Q: The target is a type II bacterial toxin-antitoxin system ParE-like toxin domain-containing protein: MRTTFKKAFAQFVKKASKPLQLVIEIKVAEVCNNPRIGQQKHGDLQGVFVYKFRFNTQEYLMAYQFDHFAGVTEITWIEFSQIGPHENFYTQLKKSIRFK

The starting nanobody, numbered sequentially along its chain, is: EVQLVESGGGVVQPGGSLRLSCAASGFAIIAHRLYWYRQAAGIERELIASISILGLADYVDSVKGRFTISRDNSENTMYLQMNSLRAEDTGLYYCAAVFATYLLDANPEKYLYWGQGTLVTVSS

Predicted complex (target, then binder):
């Protein structure tokens, strides 16, 4: 299984505090171990999963996709596209998917 | 069987370069934080570099600017590029790995997987 961190995700992580970077690392590992842990989204965000967590009273969202279609017995890739606090998260996520 | 196997050690003159590899088998490194340690004779094993699953690297001051840690999850391998080598860099170099969810444990070191080590000798 391979991981990809898209530019928006990587930029957020780079600017995050060290304690937040550690929490993000742990949450990414949780998704890699169980990609279905996040909430599956629909409509404009079809195929996207979002994993929500809290750190220092702030709620963060992490958007990703993976190979979850019928007939797939082994997940081969996960792509992390966006991470950030809840406000503006879905607006930025929909914008990034539109240019895919 | 879970294994980490280091390679690339050898004898090199001061000022020289070596590239160490750490190949993992029996598990995927994708969700592991990775480390290089070294141990000189008569000294405790010391952490010298780490790289997170997010690709963020850290170094001790004595190697910063001279050593570069990297990972290639598709090859299931970690690397240490060592430049401007000095006599005090001589020692046995170990790679280590921990599943990242254990990093919040009170003692995450007890969950480390270890390699067998590769010897680096810097001498004229």
């Amino acid at each position: 299984m391979r991981t990809t961190f898209k530019k928006a995700f990587a930029q957020f992580v780079k600017k995050a505090s060290k304690p937040l970077q550690l929490v993000i690392e742990i949450k990414v590992a949780e998704v890699c171990n169980n990609p279905r842990i996040g909430q599956q989204k629909h409509g404009d965000l079809q195929g996207v999963f979002v994993y929500k967590f809290r750190f220092n009273t702030q709620e963060y969202l992490m958007a990703y996709q993976f190979d979850h279609f019928a007939g797939v017995t082994e997940i081969t890739w996960i792509e992390f596209s966006q991470i950030g606090p809840h406000e503006n998260f879905y607006t930025q996520l929909k914008k990034s998917i539109r240019f895919k | 069987e879970v294994q980490l196997v280091e390679s690339g050690g050898g004898v090199v003159q001061p000022g020289g370069s070596l590239r160490l590899s750490c190949a993992a088998s029996g598990f995927a490194i994708i969700a592991h934080r990775l480390y290089w340690y070294r141990q000189a004779a008569g000294i405790e094993r010391e952490l010298i570099a780490s790289i997170s699953i997010l690709g963020l690297a850290d170094y001790v001051d004595s190697v910063k600017g001279r050593f570069t840690i990297s990972r290639d999850n598709s090859e299931n391998t970690m690397y240490l590029q060592m430049n401007s080598l000095r006599a005090e860099d001589t020692g046995l170099y170990y790679c280590a790995a921990v599943f990242a969810t254990y990093l919040l444990d009170a003692n995450p070191e007890k969950y480390l997987y270890w390699g067998q080590g590769t010897l680096v000798t810097v001498s004229s």

A: All structures and binding effects here are computed predictions, plausible estimates rather than measurements.

Q: Which direction does the affinity move with I53R in the binder's CDR2?

A: Sharply downward, in the prediction. Binder Ile53 makes a backbone hydrogen bond to target Glu25 and rests against Glu25, Val28 and Ala29 on a target helix. With arginine, the binder cannot be placed reliably. A long, charged side chain probably suits this largely nonpolar patch poorly. Ile53 stays.

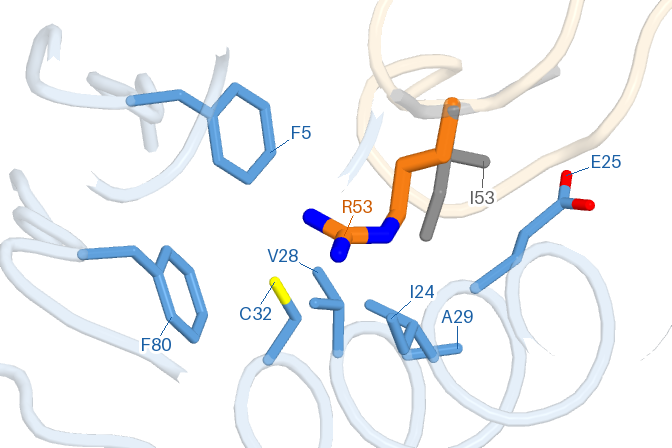
I53R laid onto the earlier pose, with the old side chain gray, the new one orange, and target residues including Glu25, Val28 and Ala29 blue. Throughout, dashed lines are the polar contacts of just the one model drawn; the text goes by what most predictions agree on, which may be fewer bonds.

Q: Does L54A, next door, improve binding?

A: No, predicted binding is worse. Binder Leu54 lies against target Phe5, Ile24, Glu25 and Val28, whereas alanine only grazes target Met1 in a different pose. Leucine's hydrophobic bulk seems to anchor the loop, and it is kept.

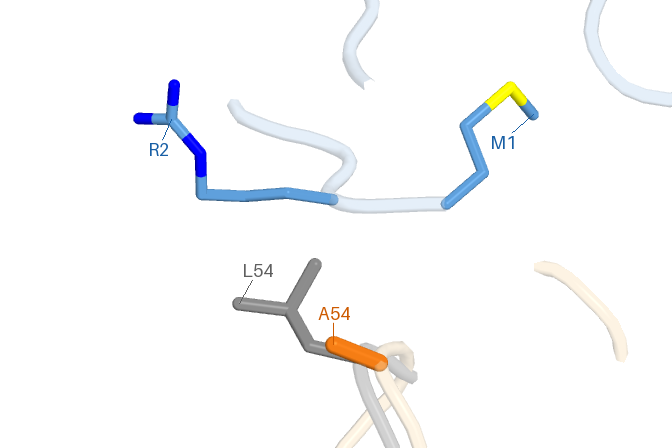
L54A, with the old binder laid onto the new pose, near target Met1 and Arg2.

Q: Is G55E, also in CDR2, a gain, a loss or neutral?

A: A predicted gain. Glycine has no consistent contact, while glutamate leans on target Phe5, presumably through its methylene groups. Binder framework residue Asn73 also gains a hydrogen bond to target Thr3, though binder Asp58 loses its salt bridge to target Lys18. This becomes the best design so far.

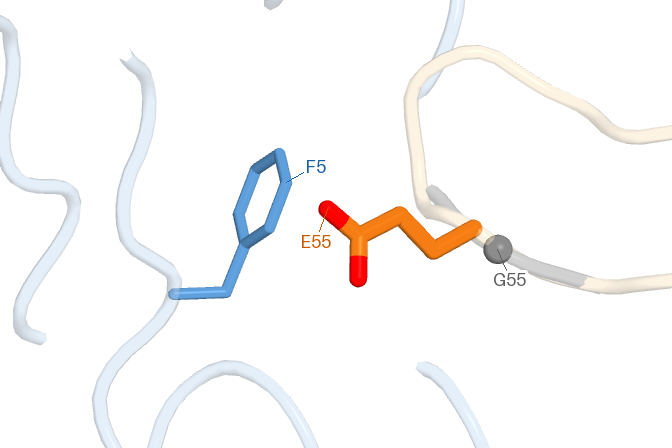
G55E beside target Phe5.

Q: Which way does affinity go with I30L/S52R, in CDR1 and CDR2?

A: Far downward, as modelled. Binder Leu30 keeps isoleucine's contacts with target Thr3 and Cys32 but loses Met1. Binder Arg52 touches target Glu25, as serine does, and adds a hydrogen bond to Gln21. Neighbouring contacts rearrange, and binder Ile53 loses its backbone hydrogen bond. That disturbance may be the cost, but neither edit can be blamed alone. Both are dropped.

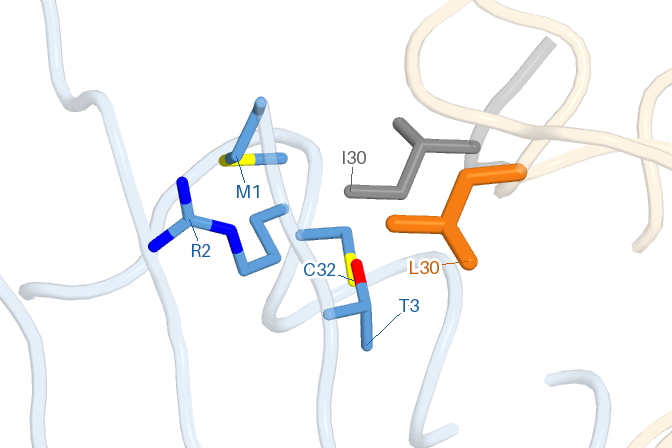
I30L with target Met1, Arg2, Thr3 and Cys32.

Q: Does A31T in CDR1 improve binding?

A: Yes, it is predicted to. Both side chains sit against target Ala29, while binder Ile53 loses its contact there. Threonine's branched side chain may fill the space better, although it gains no new partner. It joins G55E in the best design so far.

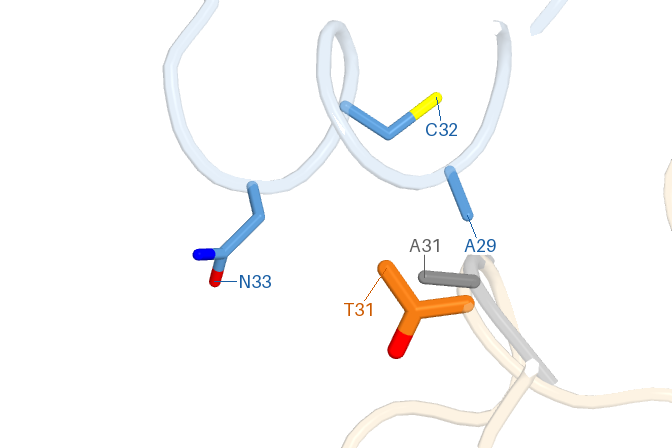
A31T with target Ala29, Cys32 and Asn33.

Q: How would you label I53M: gain, loss or neutral?

A: A large predicted loss. Methionine retains the backbone hydrogen bond and the packing against target Glu25 and Val28, and even reaches Ala29, so the contacts do not explain the result. Perhaps the site prefers a compact side chain to a long, flexible one. The edit is discarded.

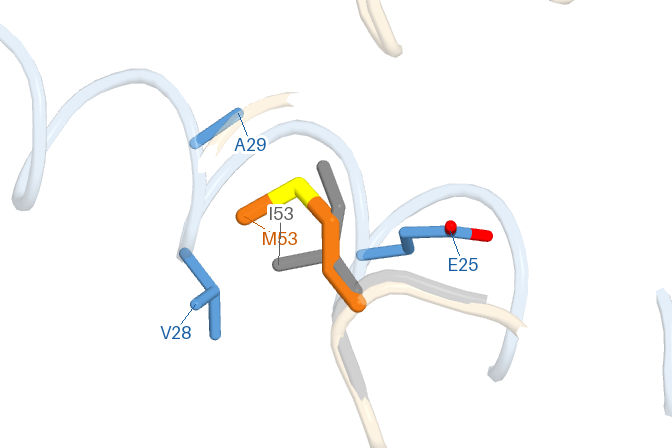
I53M with target Glu25, Val28 and Ala29.

Q: Where does affinity move with I53V/T101K, in CDR2 and CDR3?

A: Upward, by prediction. Binder Val53 preserves isoleucine's hydrogen bond and packing and adds target Ala29. Binder Lys101 only brushes target Ile26, where threonine has no stable contact. Binder Thr31 also reaches target Asn33, while binder Leu56 slips off target Gln21. Valine fits the idea of a compact site, but the two edits' effects cannot be separated. Both enter the best design so far.

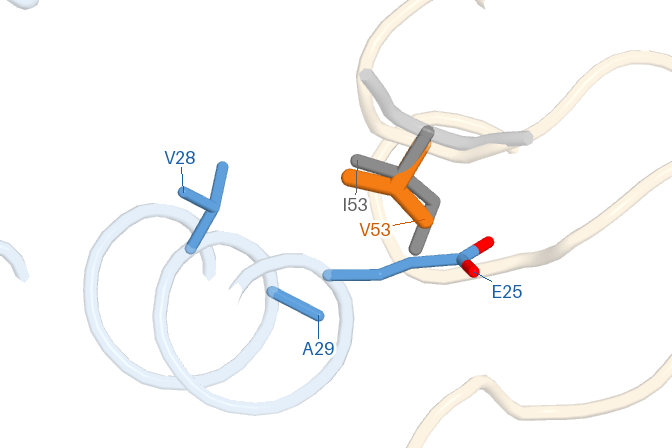
I53V with target Glu25, Val28 and Ala29.

Q: Does K101F improve binding?

A: No, it is computed to be roughly neutral. Phenylalanine settles against target Ala29 and Glu30, replacing lysine's glancing contact with Ile26. Touching more of the target is evidently not always enough, and binder Lys101 stays.

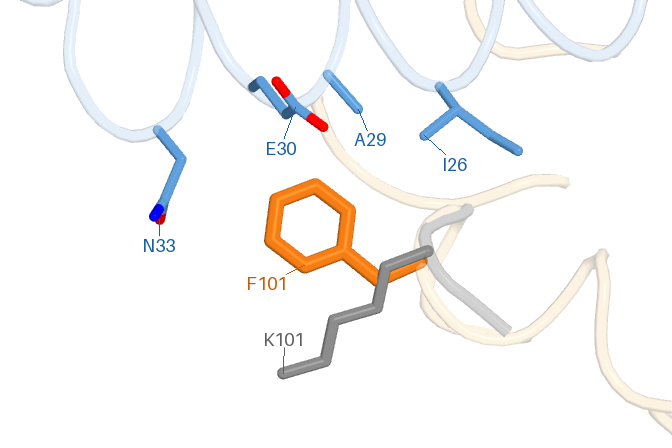
K101F with target Ile26, Ala29, Glu30 and Asn33.

Q: Is D105A/K110G in CDR3 a gain, a loss or neutral?

A: Neutral, in the prediction. Neither position engages the target consistently before or after, which may be why removing both charges matters little. Neither edit is carried forward.

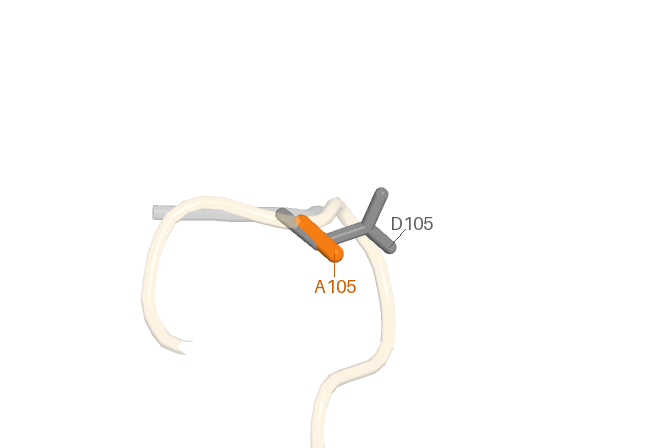
D105A, with no target residue close enough to be drawn.

Q: Which direction does affinity take with T31I/S52N?

A: It is expected to stay about level. Binder Ile31 keeps threonine's contacts with target Ala29 and Asn33 and adds Cys32. Binder Asn52 lies against target Glu25, as serine does. These modest enlargements appear tolerated together, but the best design so far is unchanged.

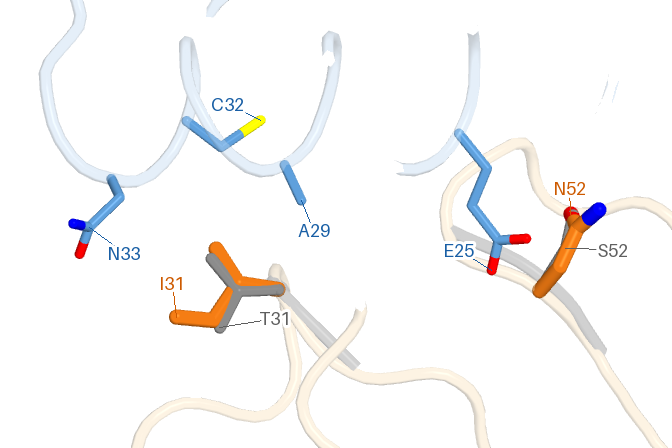
T31I/S52N with target Glu25, Ala29, Cys32 and Asn33.

Q: Does E55F/A100L, in CDR2 and CDR3, improve binding?

A: No, modelled binding is worse. Binder Phe55 meets target Phe5, as glutamate does. Binder Ala100 only skims target Glu25, Ile26 and Ala29, whereas leucine presses on the first two. Binder Leu56 gains target Val13 and Gln21, but binder Thr31 loses target Asn33, and binder Val53 loses target Val28 and Ala29. The added bulk may shift the binder on the helix. Neither edit is kept.

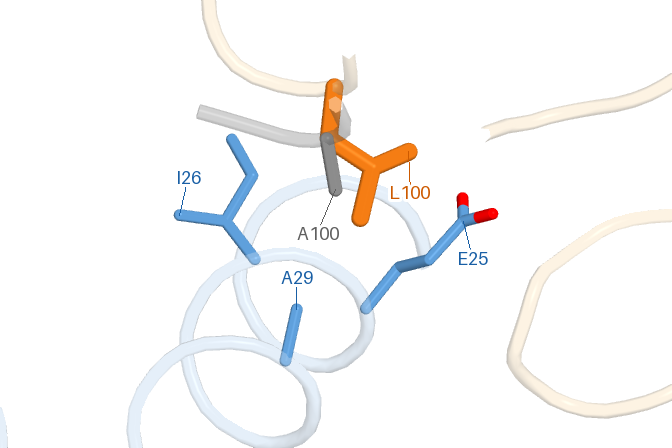
A100L in the E55F/A100L design, with target Glu25, Ile26 and Ala29.

Q: And A100L alone: gain, loss or neutral?

A: A predicted loss. Leucine again presses on target Glu25 and Ile26, and binder Leu56 gains the same contacts. Meanwhile, binder Ile30 loses target Met1, and binder Thr31 loses target Ala29 and Asn33. Leucine is thus unfavorable by itself, possibly because it props CDR1 away from the target. Binder Ala100 remains.

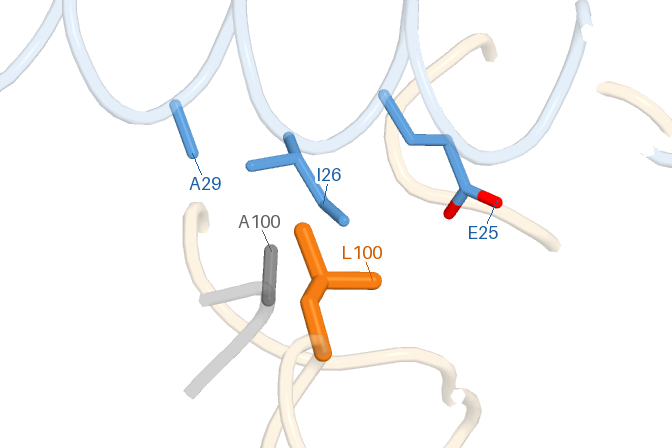
A100L alone, with target Glu25, Ile26 and Ala29.

Q: Which way does T31V move the affinity?

A: Essentially nowhere, as computed. Valine resembles threonine in shape and likewise touches target Ala29 and Asn33. This suggests that a branched shape matters more here than the hydroxyl group. Binder Thr31 is retained.

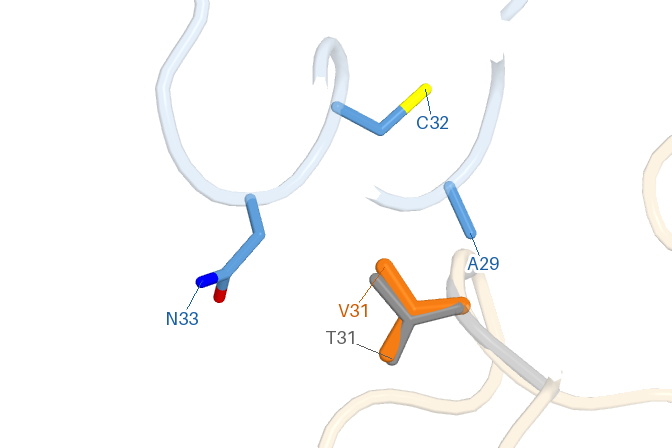
T31V with target Ala29, Cys32 and Asn33.

Q: Does I29F in CDR1 improve binding?

A: No, predicted binding is about the same. Neither side chain holds a contact with the target, so the ring seems to have little to offer. Binder Leu56 picks up target Val13 and Gln21 without apparent benefit. The edit is left out.

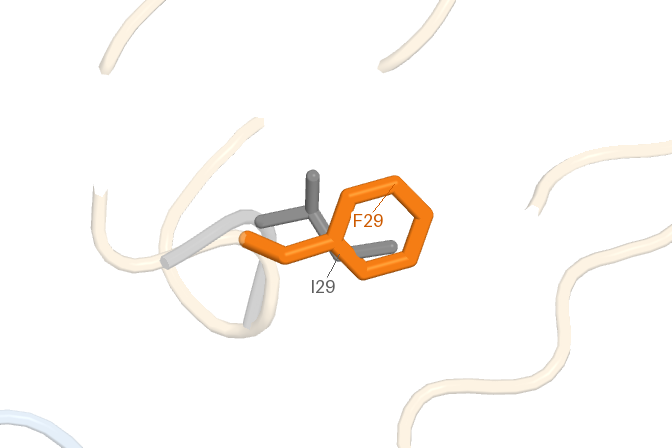
I29F, with no target residue near enough to be shown.

Q: How would you label E55D/L56P in CDR2?

A: As a large predicted loss. Binder Asp55, shorter than glutamate, hardly reaches target Phe5, and binder Pro56 gives up leucine's light touch on target Val13 and Gln21. Proline also restricts the backbone and removes an amide hydrogen, which could strain the loop. Either edit or both may be responsible, and neither is kept.

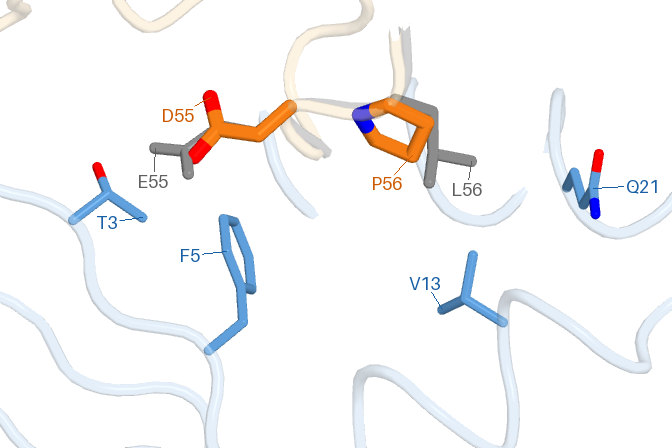
E55D/L56P with target Thr3, Phe5, Val13 and Gln21.

Q: Where does affinity go with L103R in CDR3?

A: Downward, according to the prediction. Binder Leu103 rests on target Leu22 and Glu25, while arginine keeps the Leu22 contact and forms a salt bridge with Glu25. Binder Leu56 and Ala100 gain contacts, and binder Thr31 loses target Asn33. Target Glu25 already pairs with binder Arg33, so another positive charge may not repay the loss of leucine's nonpolar surface. Leucine stays.

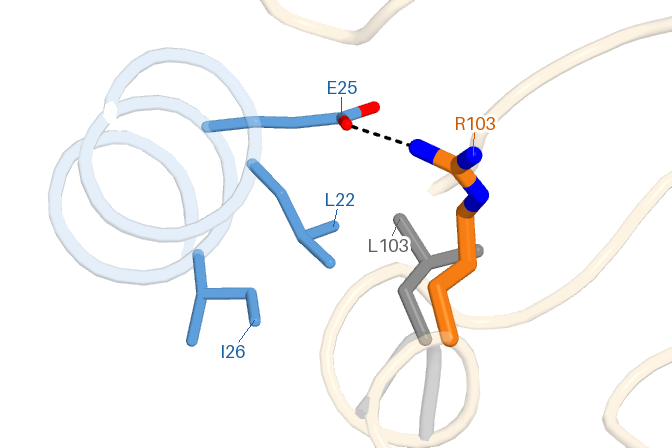
L103R with target Leu22, Glu25 and Ile26.

Q: Which design ranks best overall?

A: The one carrying A31T/I53V/G55E/T101K, which is predicted to bind far better than the start and has a confidently modelled interface: EVQLVESGGGVVQPGGSLRLSCAASGFAIITHRLYWYRQAAGIERELIASISVLELADYVDSVKGRFTISRDNSENTMYLQMNSLRAEDTGLYYCAAVFAKYLLDANPEKYLYWGQGTLVTVSS

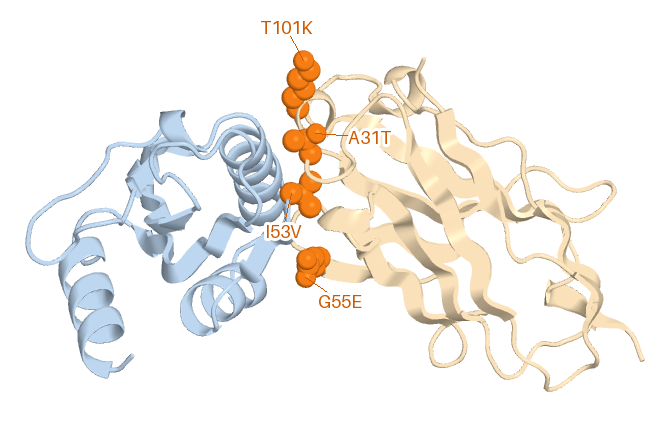
The whole final complex, with the target pale blue, the binder pale orange and the side chains that differ from the start as orange spheres.

Q: What does this target want from a binder?

A: The predictions favor a close, mostly nonpolar fit along the target helix from Gln21 to Asn33. At its centre, target Glu25 takes a salt bridge from binder Arg33 and a backbone hydrogen bond from binder Val53.

In CDR2, they favor a compact, branched residue at 53, leucine's hydrophobic bulk at 54, and a side chain at 55 that reaches target Phe5, such as glutamate. In CDR1, threonine or valine suits position 31. Binder Ile30 covers target Met1 and Cys32, and binder Asn73 hydrogen-bonds to target Thr3. In CDR3, they favor a small residue at 100, with leucines at 103 and 104 covering target Leu22 and Ile26. Binder positions 29, 101, 105 and 110 appear tolerant of the replacements tried.

The predictions argue against long side chains at binder position 53, trimming 54, enlarging 100 or putting arginine at 103. They also suggest caution with I30L/S52R and E55D/L56P, although those edits are judged only as pairs.